# Reading an antibody interface with a DsrE family protein

A helical glutamate, reached by two heavy-chain loops of the starting antibody, is the landmark of this site on a DsrE family protein from Desulfurella. Around it lie strands and loops rich in lysine. All structures and binding effects here are computed rather than measured, and they may be mistaken.

The target: MSKAKVVIILVNQNVDVVKTGILFGSNASKYNWFDDVKFFLMGESENTILGNDELINTLKELEAIACKFVAKEKGIDQIYKEKGFKLEYIGEPLSNLINNGYVPMVF

The starting antibody Fv: VH: EVQLVESGGGLVQPGGSLRLSCAASGFTDSSYNDHWVRQAPGKGLEWVAKINSGGSITYYADSVKGRFTISADTSKNTAYLQMNSLRAEDTAVYYCSRGDRLKNFGYFQYWGQGTLVTVSS VL: DIQMTQSPSSLSASVGDRVTITCRASQDISIWLAWYQQKPGKAPKLLIYSSKKLQSGVPSRFSGSRSGTDFTLTISSLQPEDFATYYCQQEFESEGYTFGQGTKVEIK

A model of the two together, with the target as the first chain:
Amino acid sequence: MSKAKVVIILVNQNVDVVKTGILFGSNASKYNWFDDVKFFLMGESENTILGNDELINTLKELEAIACKFVAKEKGIDQIYKEKGFKLEYIGEPLSNLINNGYVPMVF
Amino acid sequence: EVQLVESGGGLVQPGGSLRLSCAASGFTDSSYNDHWVRQAPGKGLEWVAKINSGGSITYYADSVKGRFTISADTSKNTAYLQMNSLRAEDTAVYYCSRGDRLKNFGYFQYWGQGTLVTVSS
Amino acid sequence: DIQMTQSPSSLSASVGDRVTITCRASQDISIWLAWYQQKPGKAPKLLIYSSKKLQSGVPSRFSGSRSGTDFTLTISSLQPEDFATYYCQQEFESEGYTFGQGTKVEIK
Repeated sequence: MSKAKVVIILVNQNVDVVKTGILFGSNASKYNWFDDVKFFLMGESENTILGNDELINTLKELEAIACKFVAKEKGIDQIYKEKGFKLEYIGEPLSNLINNGYVPMVF
Repeated sequence: EVQLVESGGGLVQPGGSLRLSCAASGFTDSSYNDHWVRQAPGKGLEWVAKINSGGSITYYADSVKGRFTISADTSKNTAYLQMNSLRAEDTAVYYCSRGDRLKNFGYFQYWGQGTLVTVSS
Repeated sequence: DIQMTQSPSSLSASVGDRVTITCRASQDISIWLAWYQQKPGKAPKLLIYSSKKLQSGVPSRFSGSRSGTDFTLTISSLQPEDFATYYCQQEFESEGYTFGQGTKVEIK
């Protein structure tokens, strides 16, 4: 019997909510609560983390990907490149994860 | 069993045109990226172009922008590379590659066997 | 453009040797690096993705590691079928993928 697969979508401007999503997804991965855990940033969270290098590094270790469209609209895409944080156009990939049974959890 | 098969290579004069095809079979995913990667004789690998499965996102290497066009026909599960204004430096084996866009955003997971394009007077 | 500087350009080794190939990125690319093996007349074959994850069907003697912008492919005990050219490739920038120049591993 396979376990669920989860995609953690970090959107919030409130850094404490973002941290809660990271903690949940990180623990879920560590303790094998799910068959897979993925992390995307999409929205205000993309500004939110720029003030906190520890969060940036934690998210990079979790293989998190931020939305390139949002980063370009906010004028922060070059900052992400300089910090080595991967950007992608994630709309269709996220939709395909959900269509393939990934449960979205938004923080 | 997944498979990618390139076709359409050959000998062409400078300034000429050629169209490459990449037929895919055995893939079950509906979300993928198709790429062309080339290798000049005795040289390394050079990425050329990318198209997503929906056809809405394309990217090109600077060396081919304005001359090459990548396209896809999803009903035939086939990607194409239209090469115009060919130059001697375009001489290479052209590989197509497909990656599962679901989990793969940047590496070349599956490869065809390549088709040779020779641009020579 | 993110440039990938691969070294050495070639090396000679014997069956059973430990072989190390390095690749340096011109900027921070996090974990986003792949390694490929190519034999003469054949298409490249993916070995490693995300700097250290082994592609399905690749022998465990292959491993990848990262220190900052320096990436290493290691073959722990070289086998006859491992004589090939190896390429690194950055997975970080999807609008301009780049490869290292290659490392040819030859029999000594």

Binder residues carry H: or L: for the heavy or light chain, target residues have no prefix, and numbering is sequential along each chain. Each mutant is built on and compared with the baseline, the best design so far.

## The E92 helix

The H:G54S and H:R101Q substitutions together enhance predicted affinity for the target. In CDR-H2, glycine only grazes E92, whereas serine hydrogen-bonds to it through both backbone and side chain. In CDR-H3, glutamine gives up arginine's salt bridge to E92 but hydrogen-bonds to E92 and N96, still resting against P93. H:I57 also meets Y89, while L:F92 loses a backbone bond to K86. Neutral donors seem to suit this helix, though neither change is tested alone. Both enter the baseline.

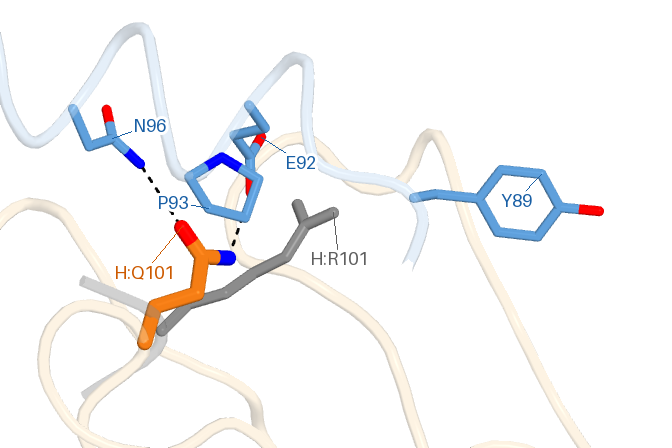
H:R101Q beside Y89, E92, P93 and N96, with the old side chain gray, the new one orange and target residues blue. Here and below, any dashes link polar atoms that lie close in one sampled model; the text follows the consensus of the predictions, so the two can differ.

## The light chain along K60, E63 and K81

For L:S30Y with L:I31T, the predicted direction of binding is downward. The CDR-L1 tyrosine reaches further than serine, lying against K60 and E61 and bonding to the E61 backbone. However, threonine drops isoleucine's contact with E63, and L:W32 leaves I65. The new contacts apparently do not pay for the disturbance, and the baseline stands.

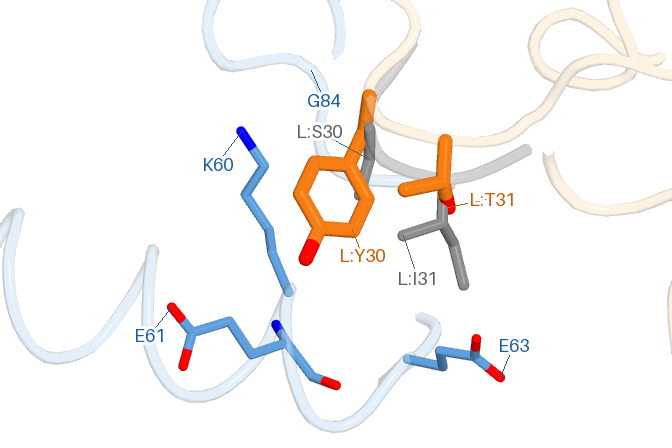
L:S30Y and L:I31T near K60, E61, E63 and G84.

Binding after L:E93D is predicted to be stronger. In the baseline, this CDR-L3 glutamate only brushes K68 and K81. Aspartate forms a salt bridge with K81, and L:R66 gains one with E61. The charge is unchanged, so the shorter side chain probably positions it better. This change is kept.

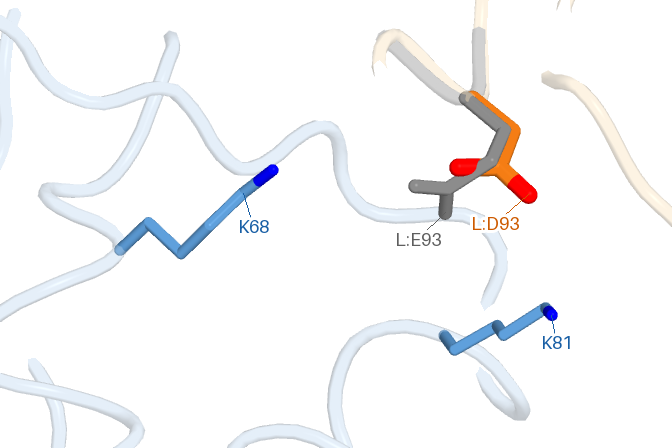
L:E93D with K68 and K81.

With L:S30E installed, the design is expected to be a far inferior binder. Glutamate lies against K60, which serine hardly reaches, but forms no salt bridge. The L:R66 bridge to E61 disappears, as do the H:N52 contact with E92 and the H:Q101 bond to N96. A nearby lysine evidently does not guarantee a home for an acid, and serine stays.

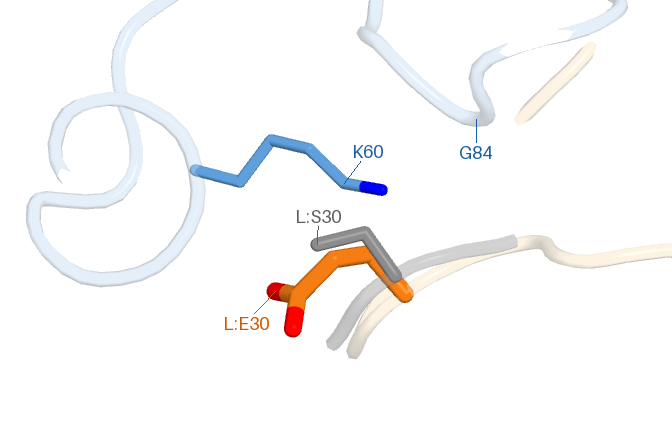
L:S30E near K60 and G84.

Where H:S30V and L:K53L are made, predicted affinity slips. Valine in CDR-H1 is as marginal at N96 as serine was. Leucine in CDR-L2 cannot replace lysine's salt bridge to E63, which is the likelier cost. H:F105 gains K86, but heavy-chain contacts with E92, N96 and N100 loosen. Neither change is kept.

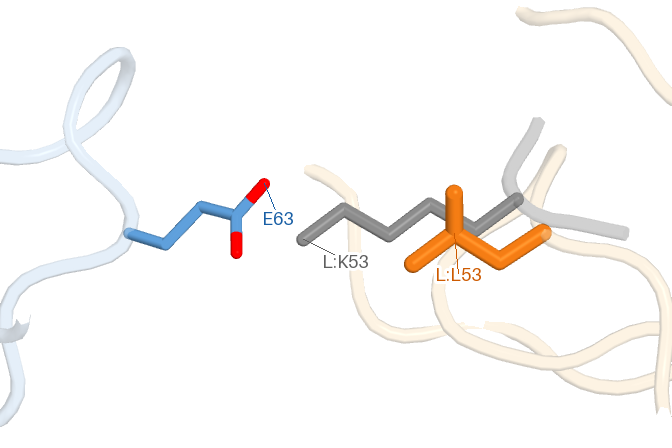
L:K53L opposite E63.

## The CDR3 loops

The H:L102Y, H:F105Y and L:F92P substitutions sharply reduce predicted affinity. In the baseline, H:L102 nestles against N96, L97 and N100, H:F105 covers F40, I65 and P93, and L:F92 spans K81, G84, F85 and K86. The mutant cannot be placed reliably on the target, so its contacts are unknown. Altering these hydrophobic side chains at once may spoil the fit, and all three are restored.

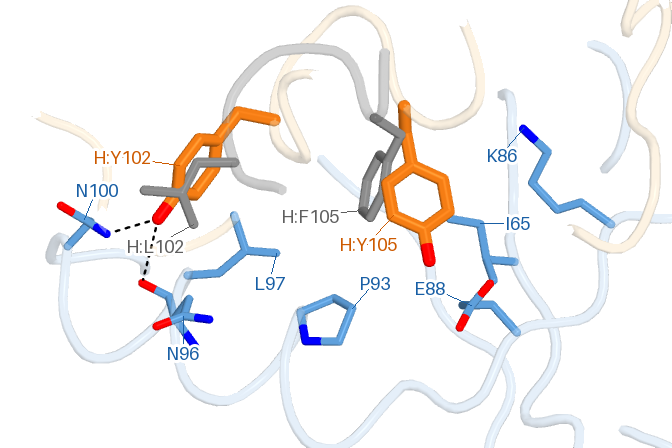
H:L102Y and H:F105Y with I65, K86, E88, P93, N96, L97 and N100.

For H:S31R, H:Y107E and L:F92M together, predicted binding shows no clear shift. Arginine touches N96 as serine did, and neither residue at H:107 engages the target steadily. Methionine keeps G84 and K86 but lets go of K81 and F85. H:K50 and H:Y59 gain polar contacts with E88, and H:N104 replaces H:F105 against I65. A flexible hydrophobe may partly stand in for the ring, or these gains may mask a loss. The baseline is unchanged.

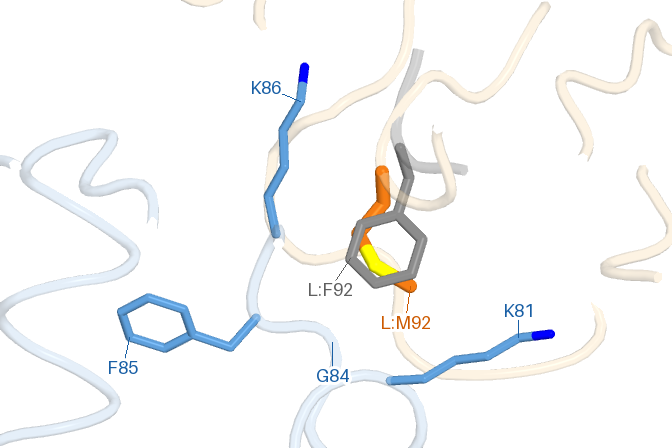
L:F92M against K81, G84, F85 and K86.

Binding after L:E95L is computed to be weaker. The CDR-L3 glutamate forms salt bridges with K68 and K72, while leucine merely skims K68. H:K50 gains a bridge to E88, but the H:Y59–K68, H:Q101–N96 and L:R66–E61 links break. This lysine pair appears to need a negative partner, so glutamate remains.

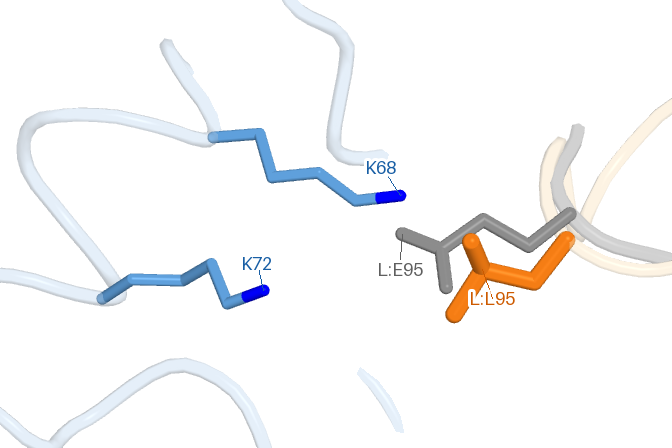
L:E95L facing K68 and K72.

## Polar contacts across both chains

With H:S31T, H:S53K and L:D28S installed, the model gives an inferior binder. Threonine adds contact with E92 and a hydrogen bond to N96. Lysine, despite its complementary charge, loses the bond that H:S53 makes to E92, and serine at L:28 forfeits the salt bridge to K60. H:Q101 also stops bonding to E92 and N96. The losses seem to outweigh the gains, and the set is dropped.

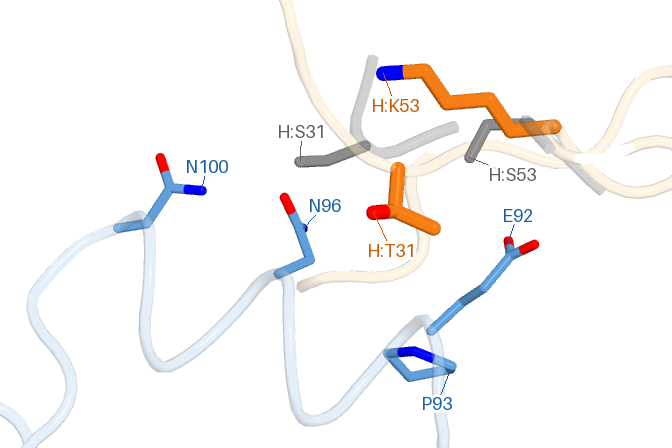
H:S31T and H:S53K near E92, P93, N96 and N100.

Where H:S31L and L:S94Y are made, computed affinity falls. Leucine extends serine's contact with N96 to E92 and S95. Tyrosine trades the L:S94 bond to E88 for one to D77, while staying bonded to K68 through the backbone. Meanwhile the H:Q101–N96, H:L102–K38 and L:R66–E61 links are lost. The added bulk may shift the antibody on the site, and neither change is retained.

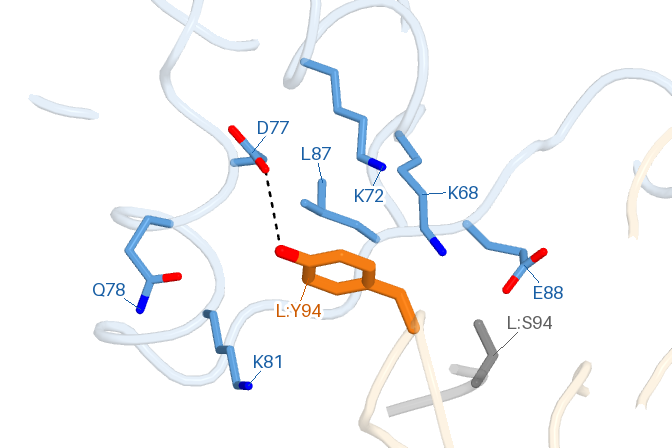
L:S94Y among K68, K72, D77, Q78, K81, L87 and E88.

The H:S54N substitution is about neutral with respect to predicted affinity. Serine's hydrogen bonds to E92 give way to a glancing contact. The contacts do not explain why this costs so little, but it cautions against treating every hydrogen bond as essential. Serine stays.

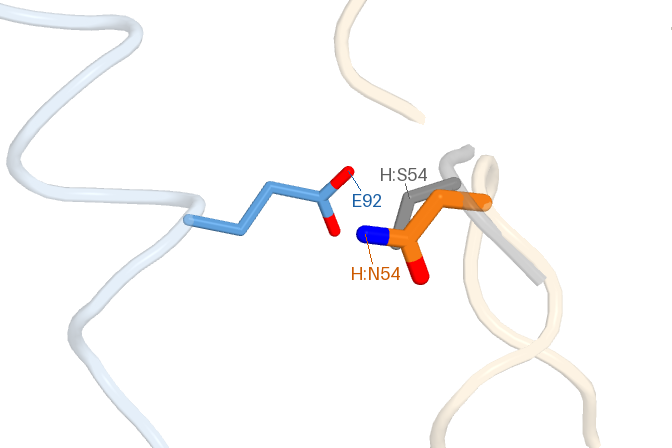
H:S54N beside E92.

For H:N52S, L:I31N and L:S51A together, predicted binding moves upward. Asparagine at H:52 only leans on E92, whereas serine hydrogen-bonds to it. H:S56 now also bonds to E92, H:S54 settles against it, and H:S53 bonds to N96. The smaller residue plausibly lets CDR-H2 close around the carboxylate, though its effect is not isolated. L:N31 gives up the E63 contact, suggesting that contact is dispensable, and L:51 has no lasting contact before or after. All three changes join the baseline.

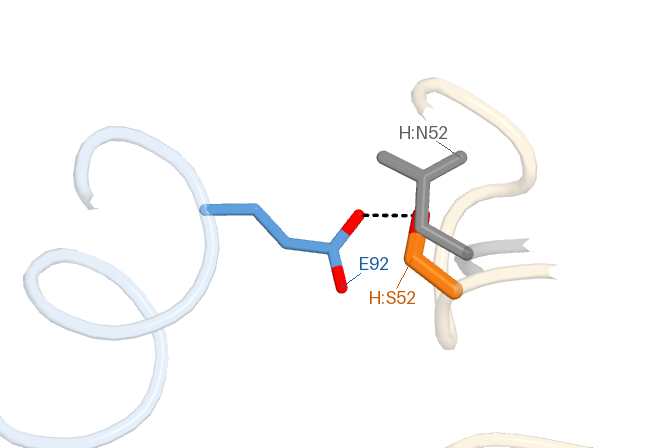
H:N52S beside E92.

## The K81 to E88 stretch and its neighbours

Binding after L:F92G is predicted to be much weaker. Phenylalanine covers K81, G84, F85 and K86, with a backbone bond to K86, while glycine scarcely reaches K86. New contacts from H:K50 and H:Y59 to E88, and from L:S30 to K60, do not compensate. This single change argues that the position needs hydrophobic bulk, consistent with the earlier tolerance of methionine. Phenylalanine stays.

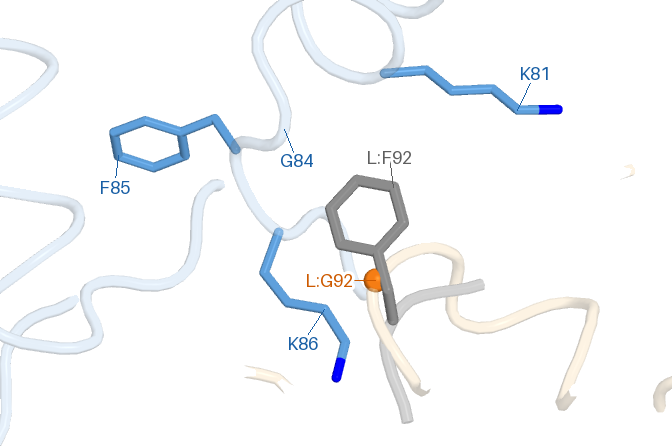
L:F92G with K81, G84, F85 and K86.

With H:S53K, L:S30D and L:S94N installed, the design is modelled as a far poorer binder. Lysine loses serine's bonds to E92 and N96, and H:Q101 releases E92. L:D30 now bonds to the target's N32, and L:N94 leaves E88 for the target's K30 and Y31. These partners lie outside the original site, so the bonds point to a displaced antibody. The baseline holds.

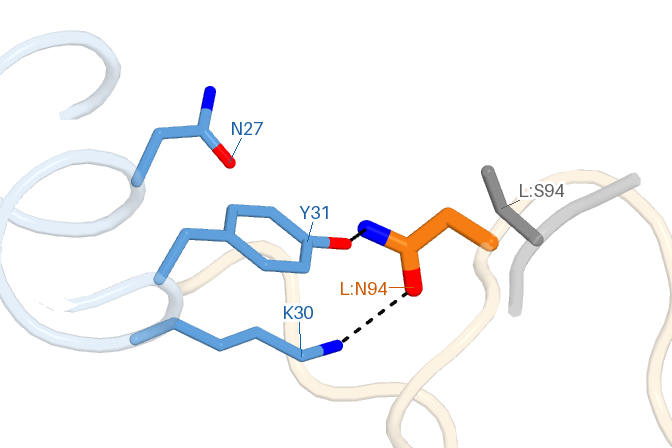
L:S94N near N27, K30 and Y31, with the old binder laid onto the new pose.

Where L:Q27Y and L:F92R are made, expected affinity drops steeply. Tyrosine loses glutamine's bond to the K81 backbone. Arginine bonds to that backbone and touches K86, but abandons G84 and F85. The L:D93 bridge to K81 and the H:Q101 contact with P93 also go. A positive charge between lysines is probably unwelcome, and both changes are discarded.

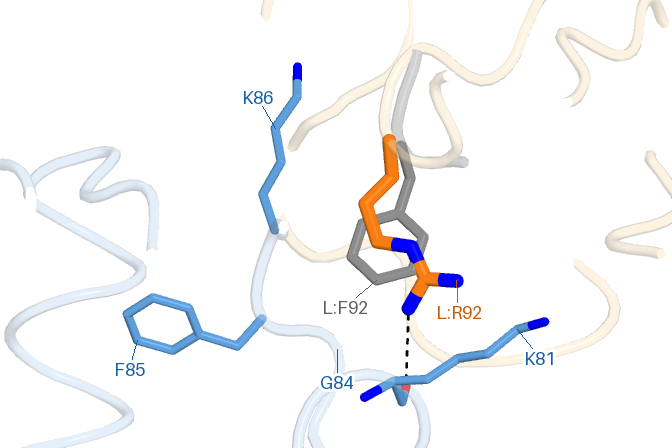
L:F92R among K81, G84, F85 and K86.

The H:L102Y, L:D28W and L:S30R substitutions greatly reduce computed affinity. No dependable pose emerges, so we can reason only from the old contacts. Tyrosine may crowd leucine's place by N96, L97 and N100, tryptophan removes the acid paired with K60, and arginine brings a like charge near that lysine. None is kept.

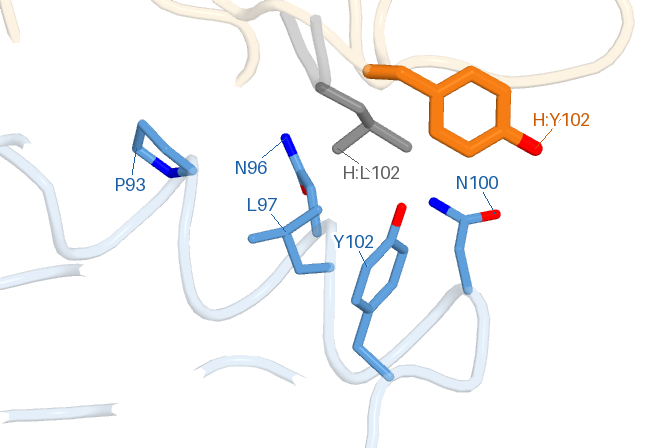
H:L102Y with the target's P93, N96, L97, N100 and Y102.

For H:D29E, H:Q101F and L:F92D, the predicted trend is steeply downward. Again the model finds no trustworthy placement. H:D29 has only a faint contact with N100 to lose. Phenylalanine, however, cannot supply glutamine's side-chain bonds to E92 and N96, and aspartate removes the hydrophobic cover at L:92. Either could be responsible, and the baseline stands.

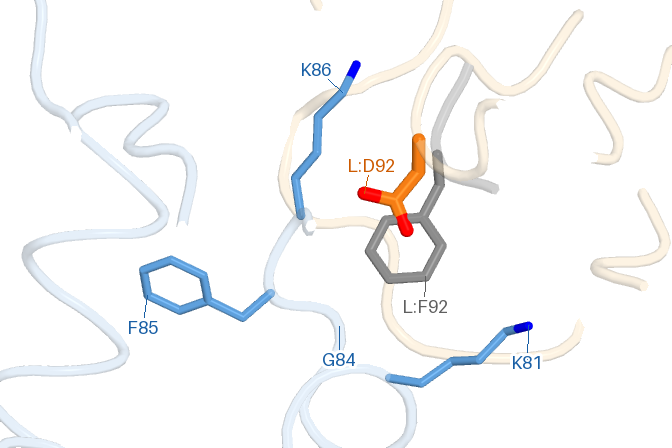
L:F92D with K81, G84, F85 and K86.

Binding after L:Q27E, L:D93Q and L:S94Y is expected to be far weaker. L:27 and L:93 both disengage, costing the backbone bond and the salt bridge to K81. Tyrosine lies against K68 and K81 instead of bonding to E88, and L:F92 loses its bond to K86. H:Y59 gains E88 and H:F105 gains F40, but these seem a poor exchange for polar anchors. The changes are dropped.

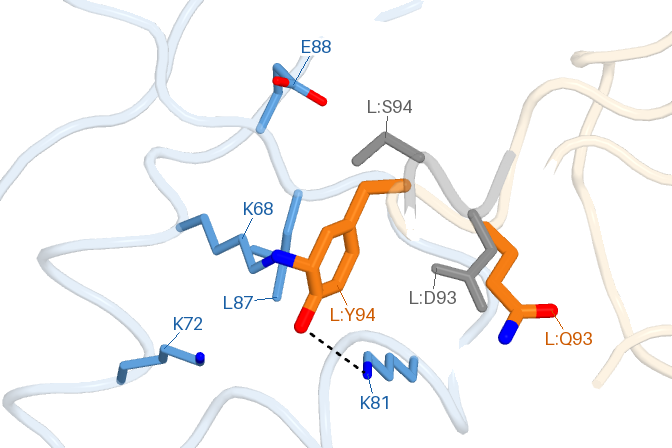
L:S94Y and L:D93Q near K68, K72, K81, L87 and E88.

## The whole interface

The best design carries H:N52S, H:G54S, H:R101Q, L:I31N, L:S51A and L:E93D. It is predicted to bind far better than the starting antibody, with a confidently modelled interface.

Its sequence: VH: EVQLVESGGGLVQPGGSLRLSCAASGFTDSSYNDHWVRQAPGKGLEWVAKISSSGSITYYADSVKGRFTISADTSKNTAYLQMNSLRAEDTAVYYCSRGDQLKNFGYFQYWGQGTLVTVSS VL: DIQMTQSPSSLSASVGDRVTITCRASQDISNWLAWYQQKPGKAPKLLIYSAKKLQSGVPSRFSGSRSGTDFTLTISSLQPEDFATYYCQQEFDSEGYTFGQGTKVEIK

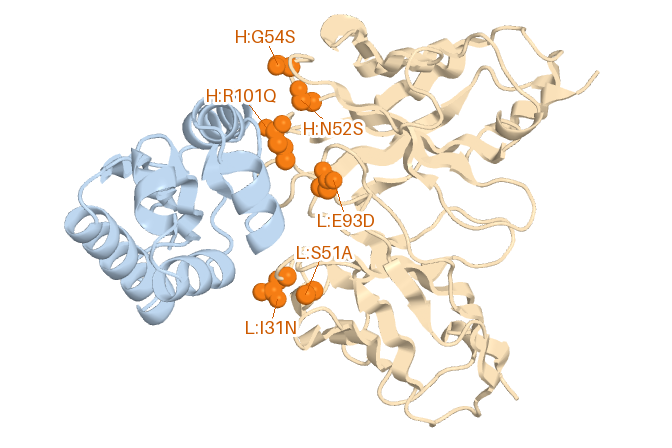
The final complex, with the target pale blue, the binder pale orange and side chains that differ from the start as orange spheres.

At E92 and N96, the predictions favor neutral hydrogen-bond donors: serines at H:52, H:53, H:54 and H:56, with glutamine at H:101. Asparagine is tolerated at H:54. They also favor a large hydrophobe at L:92 over K81, G84, F85 and K86, and keeping H:L102 and H:F105, although those two are changed only in combinations.

Around the charged rim, the preferred design pairs L:D93 with K81, L:E95 with K68 and K72, L:D28 with K60, and L:K53 with E63. The evidence is most direct for the first two. L:Q27 and L:S94 add neutral bonds to the K81 backbone and E88.

The predictions argue against glycine at L:92, glutamate at L:30 and leucine at L:95. Less certainly, they disfavor charge at L:92, other bulky or charged residues at L:30, lysine at H:53, and tyrosine at H:102 or L:94. Charge appears to help on this target only where the side chain's length and position let it pair.